# Side-chain substitutions in a minibinder against a Pseudomonadota acyltransferase

The surface covered on this acyltransferase from Pseudomonadota consisted of an exposed strand edge, the loops at either end of it and a neighbouring helix. A 74-residue minibinder paired its second strand with that edge and laid its first helix alongside. All structures and binding changes described here were computed from models, and none was measured.

Target sequence: MREYEALLDGMIPQTQGVIRVFDKALSREYNSPHRYEALRQFLLASRSNRLMIVLHETDPIDRQCPRVIDLARHFSSAVKIRQTLRPARHVYDPFVIFDATHYLHRFHYDHLRAAQGMNDVIGAQQLLDRFAEIWEASAAAVFADKTGL

Starting binder: SDEELRKFILKFVEYAKKKQKEWEKEGRIFEVVISFGDKPVPLKEISEEELLNRIKNMKIGDPGVRLYFEGIKQ

A model of the two together, with the target as the first chain:
């Protein structure tokens, strides 16, 4: 949990092209000032940089991670957030892929049992293939505009 | 570049060692092992010199480095 989030925070500044996230839901750490700024700098570094997020549960983002909504609004071509459809709902091990060469893979939601790969193109490709299948079995998430509070 | 990759790996492995020490001081028990494509060994057993030697010729696409983490309940 905390340990996984610390590793994730360490990987973001090292990424130059694409961050791909699969999870059940977004961790509250995505709303932390530290992670928000790291993701913002990643997106500012190049217009071709992409943040691709697919989750089983997207409804909590409005309440728990409004800064992610802000990123998606400001970088609308670069940030995509999707919700899984039924064919992908059986996948439960979260992972994050950085550029196609690095990754974090959590084997269980409730236990810290994880792997971090660095320059592991073979391992990253296996996760990329899984991500592509999950992404294909998902739809764009819809968020209410809350700027009128 | 290959040099940037090796610097990234060195930096992140040292980060993981620092975090392991911090977690142990907080009374959390972790096993962290490192693999260079072969048998994993405890992270604590890898010195900076050994790490540098293992990655000195690493190129993008070569067998990489894996860290495995398993938290043991308090």

Each trial altered the incumbent, the best design up to that point, and was judged against it.

## Trial 1: L5→Q and G64→Q

Introduced together, L5→Q and G64→Q severely compromised predicted affinity. The binder's helical L5 had rested against target N119, while its loop residue G64 shared a backbone hydrogen bond with the same asparagine. The variant could not be placed reliably on the target, so neither its contacts nor the responsible substitution could be identified.

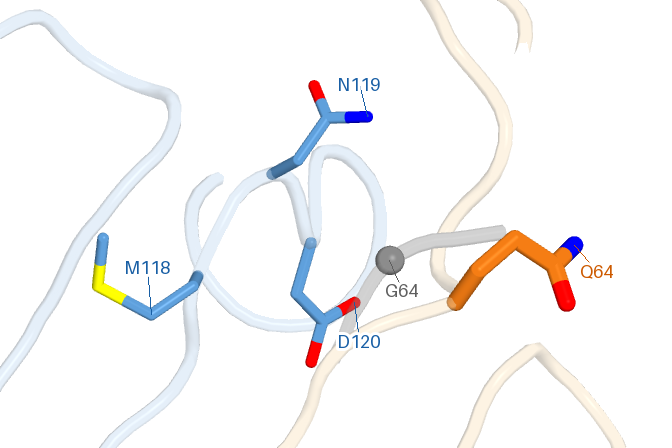
G64→Q near target M118, N119 and D120, with the old side chain gray, the new one orange and target residues blue. Each close-up shows one of several predicted models, with close polar atoms joined by dashes; only those that persist from model to model count as bonds in the text.

## Trial 2: F8→N

Once F8→N was made, the binder was predicted to grip about as tightly as the incumbent. The ring had reached from the binder's helix to target M11, Q14, H102 and M118. Asparagine instead hydrogen-bonded to Q14, perhaps offsetting the lost packing. The starting design remained the incumbent.

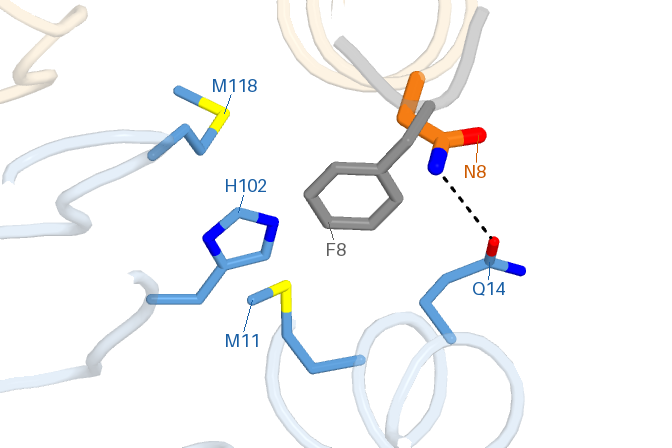
F8→N among target M11, Q14, H102 and M118.

## Trial 3: W23→Y

W23→Y was a large predicted improvement and was carried forward. Tryptophan, late in the binder's helix, had leaned on target E3, whereas tyrosine hydrogen-bonded to it. A phenolic hydroxyl suits a carboxylate, which may explain the gain, although other contacts also shifted. Binder Y15, K19 and R66 gained contacts with target L7, E3 and Y103, respectively. Binder E26 and R28 lost their salt bridges, and Y15 its hydrogen bond to target A6.

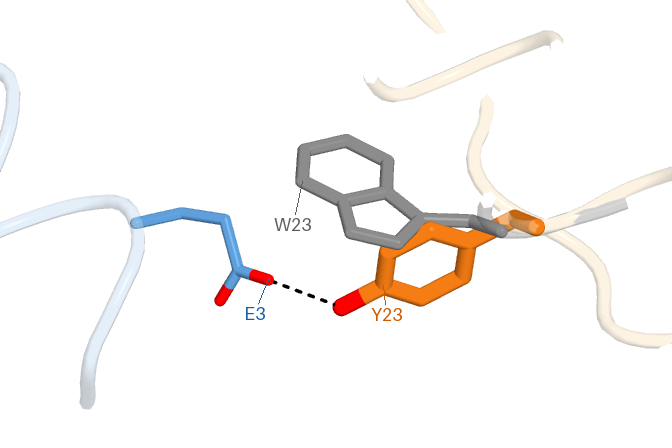
W23→Y beside target E3, with the old binder superimposed on the new pose.

## Trial 4: E70→I

With E70→I in place, the modelled binder appeared to match the incumbent, which was retained. Both side chains at this strand position only grazed target L112 and R113, so exchanging a charge for a hydrocarbon probably mattered little.

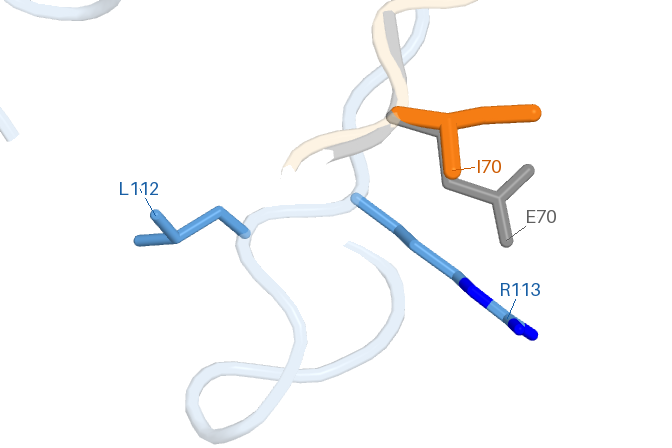
E70→I near target L112 and R113.

## Trial 5: F8→T and V65→L

The variant carrying F8→T and V65→L was predicted to associate far less readily than the incumbent. Threonine hydrogen-bonded to target Q14 and still touched target M118, but lost M11 and H102. On the binder's strand, L65 preserved valine's backbone bond and packing with target M118, while nearby L67 lost its contact there. The earlier tolerance of asparagine at position 8 cast suspicion on the bulkier leucine, but neither substitution was tested alone.

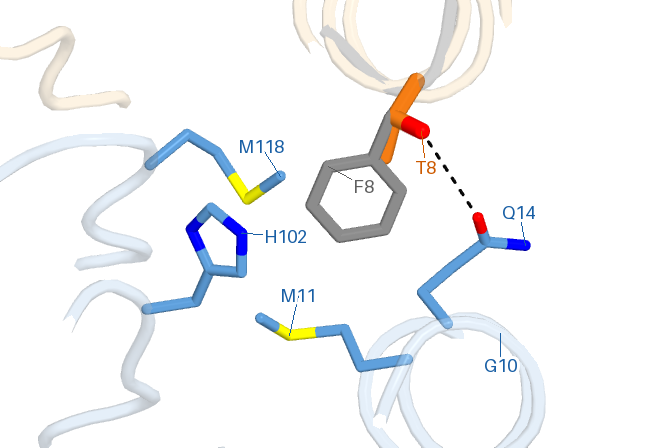
F8→T among target G10, M11, Q14, H102 and M118.

## Trial 6: F12→R

The F12→R variant's affinity was estimated to be close to the incumbent's, and it was not adopted. From the binder's helix, phenylalanine had spanned target L7, G10, M11, Q116 and M118, of which arginine kept only G10 and M118. Its long side chain, together with a restored salt bridge between binder R28 and target E3, may have compensated.

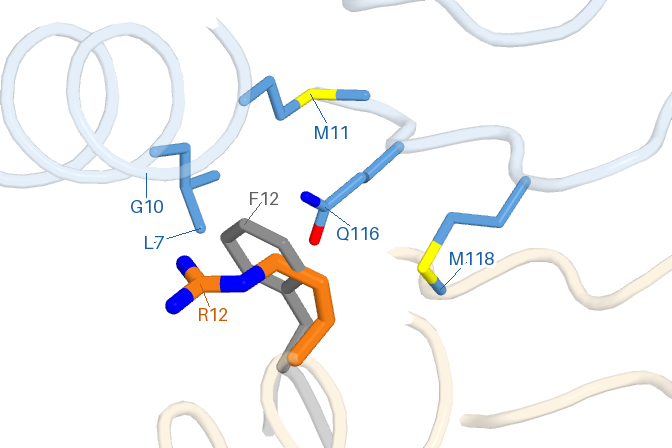
F12→R facing target L7, G10, M11, Q116 and M118.

## Trial 7: L5→R and F12→I

Introduced into the binder, L5→R and F12→I lowered predicted affinity. Arginine still lay against target N119, although binder K59 lost its backbone bond to that residue. Isoleucine retained target L7, Q116 and M118 but missed G10 and M11. Its shorter reach was a plausible cause, though the two effects could not be separated.

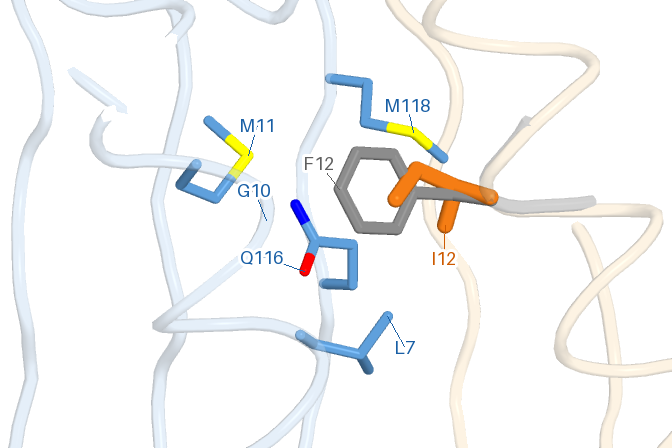
F12→I facing target L7, G10, M11, Q116 and M118.

## Trial 8: F12→L

Once F12→L was made, the binder was expected to grip far more loosely than the incumbent. Leucine kept target G10, M11 and M118 but lost L7 and Q116. Along the binder's helix, I9 left target M118, and both K19's packing and Y23's hydrogen bond with target E3 disappeared. The shorter side chain may have changed how the whole helix sat.

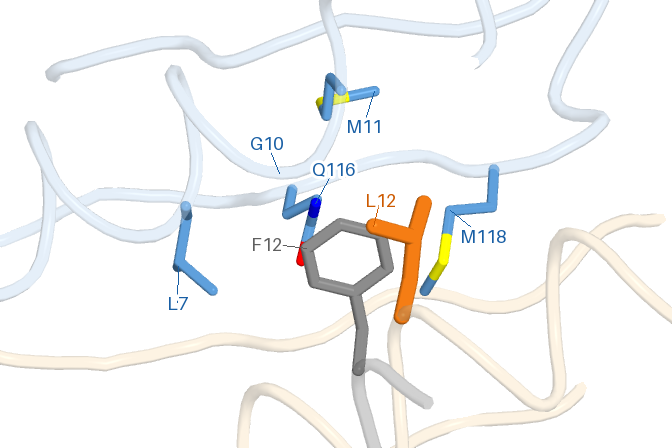
F12→L facing target L7, G10, M11, Q116 and M118.

## Trial 9: F30→L and G71→E

Together, F30→L and G71→E were a predicted improvement, and both entered the incumbent. On the binder's first strand, leucine only brushed target L112, against which phenylalanine had packed. On the second, glutamate preserved glycine's backbone bond to that residue. These contacts did not explain the gain. Replacing a flexible glycine may have steadied the strand, but neither substitution could be credited alone.

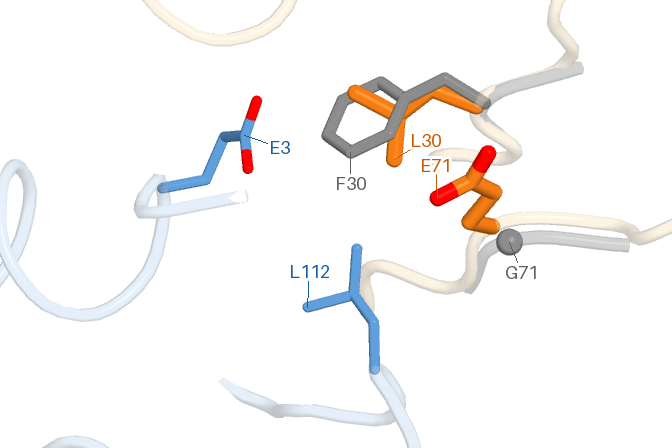
G71→E and F30→L near target E3 and L112.

## Trial 10: R66→Y

With R66→Y in place, the binder appeared to equal the incumbent in predicted affinity. This strand position gave up a hydrogen bond to target Y103 and a salt bridge to target D120 for packing against target Y103 and A115. The trade seemed even, and arginine stayed.

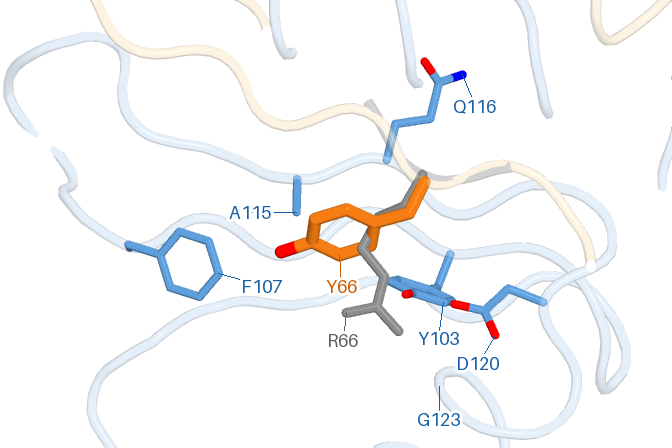
R66→Y among target Y103, F107, A115, Q116, D120 and G123.

## Trial 11: R28→H

The R28→H variant was predicted to associate about as readily as the incumbent and was set aside. In this background neither residue made lasting contact from the binder's loop. New contacts from binder L30 and E71 to target L112 brought no evident benefit.

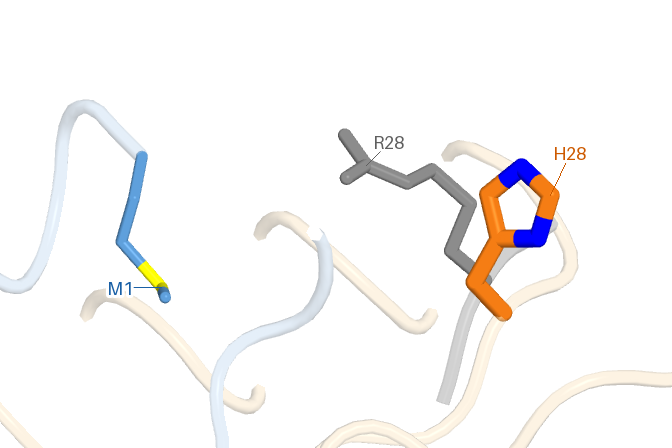
R28→H shown with target M1.

## Trial 12: L5→Q and F12→L

With L5→Q and F12→L, affinity was estimated to be far below the incumbent's. Glutamine scarcely reached target N119, and binder K59 and D62 lost their backbone bonds to it. Leucine at position 12 retained only target Q116 and M118. F12→L had already been costly alone, so glutamine's share remained uncertain.

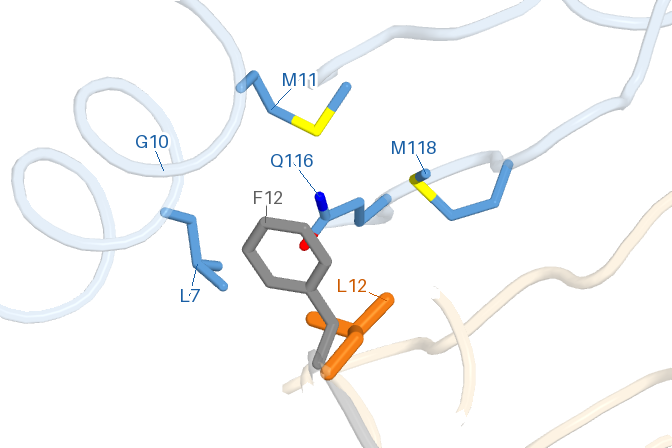
F12→L beside target L7, G10, M11, Q116 and M118.

## Trial 13: Y68→L

Introduced into the binder's second strand, Y68→L conserved predicted affinity and was not kept. Leucine maintained tyrosine's contact with target A115 and added target F107. Binder E70 gained a salt bridge to target R113 as binder R66 lost its bridge to target D120, changes that may have cancelled.

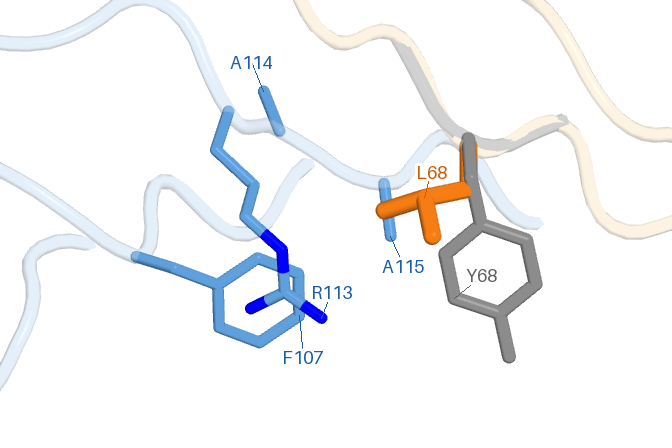
Y68→L near target F107, R113, A114 and A115.

## Trial 14: R66→Y and Y68→E

Once R66→Y and Y68→E were made, the computed grip was about as tight as before, and the incumbent stood. Tyrosine at 66 met target A115 in place of arginine's polar partners. Glutamate at 68 left A115 for packing against target F107 and a salt bridge with target R113. This face of the strand apparently accepted either arrangement.

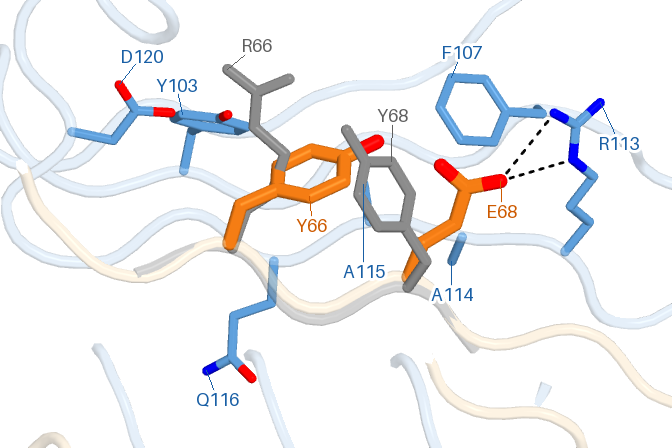
R66→Y and Y68→E among target Y103, F107, R113, A114, A115, Q116 and D120.

## Trial 15: F69→P

F69→P was a large predicted setback. Phenylalanine had packed against target L7 and shared a backbone hydrogen bond with target A114. Proline merely skimmed A114, and binder E71 also lost its backbone bond to target L112. Lacking an amide hydrogen and restricting the backbone, proline probably unzipped this end of the strand pairing.

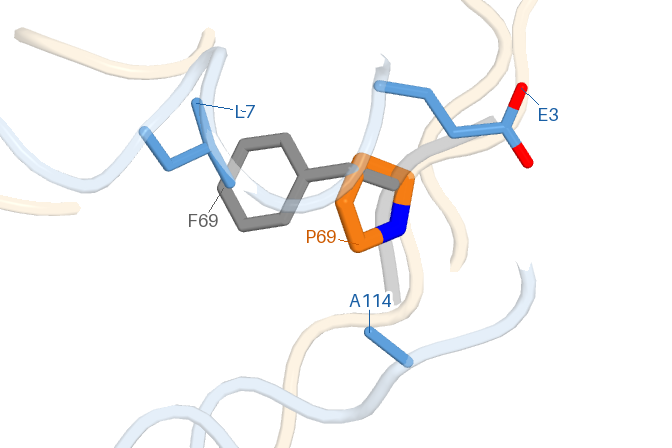
F69→P near target E3, L7 and A114, with the old binder superimposed on the new pose.

## Trial 16: K19→S

With K19→S in place, the modelled binder appeared to match the incumbent without displacing it. Lysine had extended from the helix to target E3, which serine hardly reached. That contact was either dispensable or offset by a new salt bridge between binder E70 and target R113.

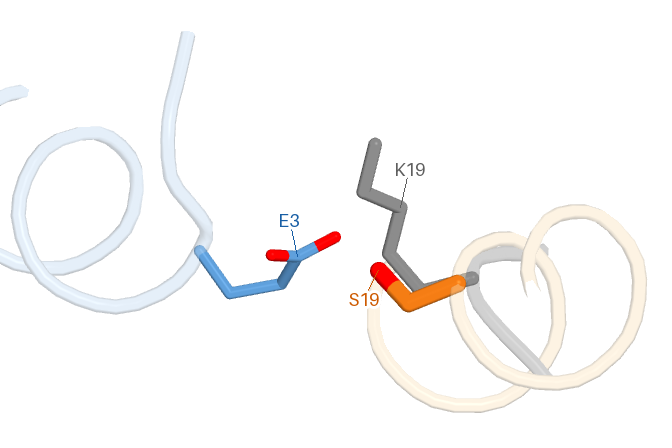
K19→S beside target E3.

## Trial 17: F12→L and E45→D

The variant with F12→L and E45→D was predicted to associate far less readily than the incumbent. Of phenylalanine's partners, leucine kept only target M118. Binder loop position 45 had no stable target contact with either acid, so the loss most plausibly came from F12→L.

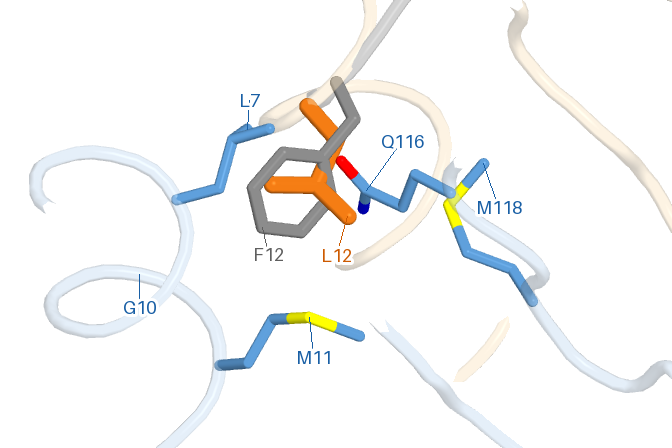
F12→L among target L7, G10, M11, Q116 and M118.

## Trial 18: Y68→V

The Y68→V variant's affinity was estimated to be near the incumbent's, and tyrosine stayed. Valine replaced packing against target A115 with glancing contacts, and binder R66 lost its salt bridge to target D120. Neither interaction seemed essential.

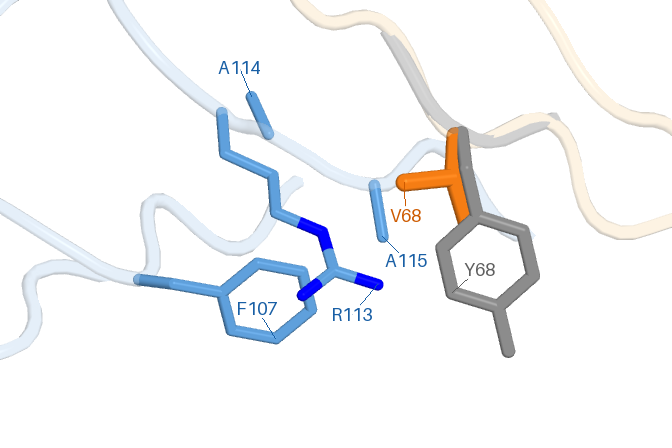
Y68→V near target F107, R113, A114 and A115.

## Trial 19: L5→E and F12→L

Introduced together, L5→E and F12→L sharply reduced predicted affinity. Glutamate exchanged packing against target N119 for a hydrogen bond to target H102, while leucine held only target Q116 and M118. Binder F8, D62 and L67 also lost contacts. The result resembled the other F12→L variants, leaving glutamate's own effect unresolved.

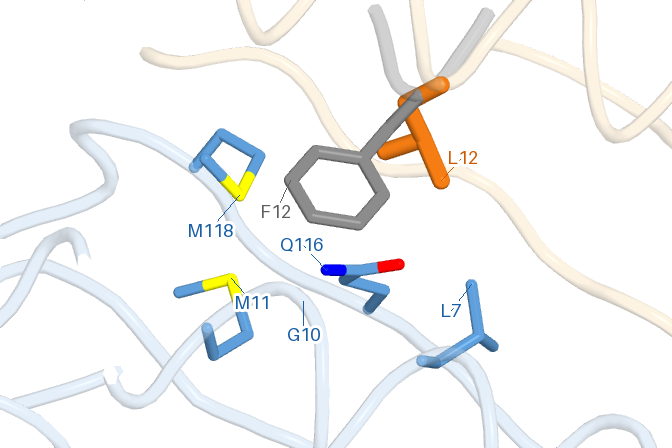
F12→L near target L7, G10, M11, Q116 and M118.

## The resulting design

The best design in the series carried W23→Y, F30→L and G71→E. It ranked far above the start in predicted binding, and its interface was modelled with confidence.

Final binder: SDEELRKFILKFVEYAKKKQKEYEKEGRILEVVISFGDKPVPLKEISEEELLNRIKNMKIGDPGVRLYFEEIKQ

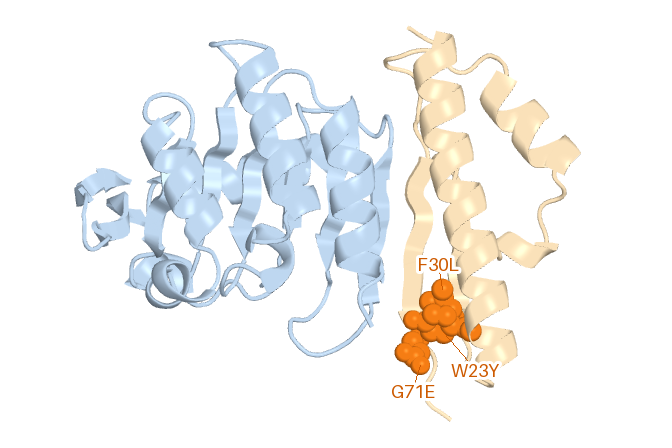
The whole final complex, with the target pale blue, the binder pale orange and side chains that differ from the start as orange spheres.

## What this target wants from a binder

The predictions favored an unbroken strand pairing, with the backbones of binder positions 64, 65, 67, 69 and 71 bonded to target N119, M118, Q116, A114 and L112. Nonpolar side chains accompanied it: binder I9, V65 and L67 against target M118, and binder F69 against target L7. Glutamate at binder position 71 was favored in combination with leucine at 30.

On the binder's helix, the models preferred tyrosine at 23, hydrogen-bonded to target E3, and phenylalanine at 12, bridging the target's helix and strand. Arginine also served at 12, suggesting that reach mattered more than hydrophobicity alone. Binder positions 19, 28, 66, 68 and 70 tolerated the substitutions tried, and position 8 accepted asparagine.

The clearest choices to avoid were leucine at 12 and proline at 69. The predictions also disfavored F8→T with V65→L, L5→Q with G64→Q, and L5→R with F12→I, although those warnings applied to the pairs rather than to either member alone.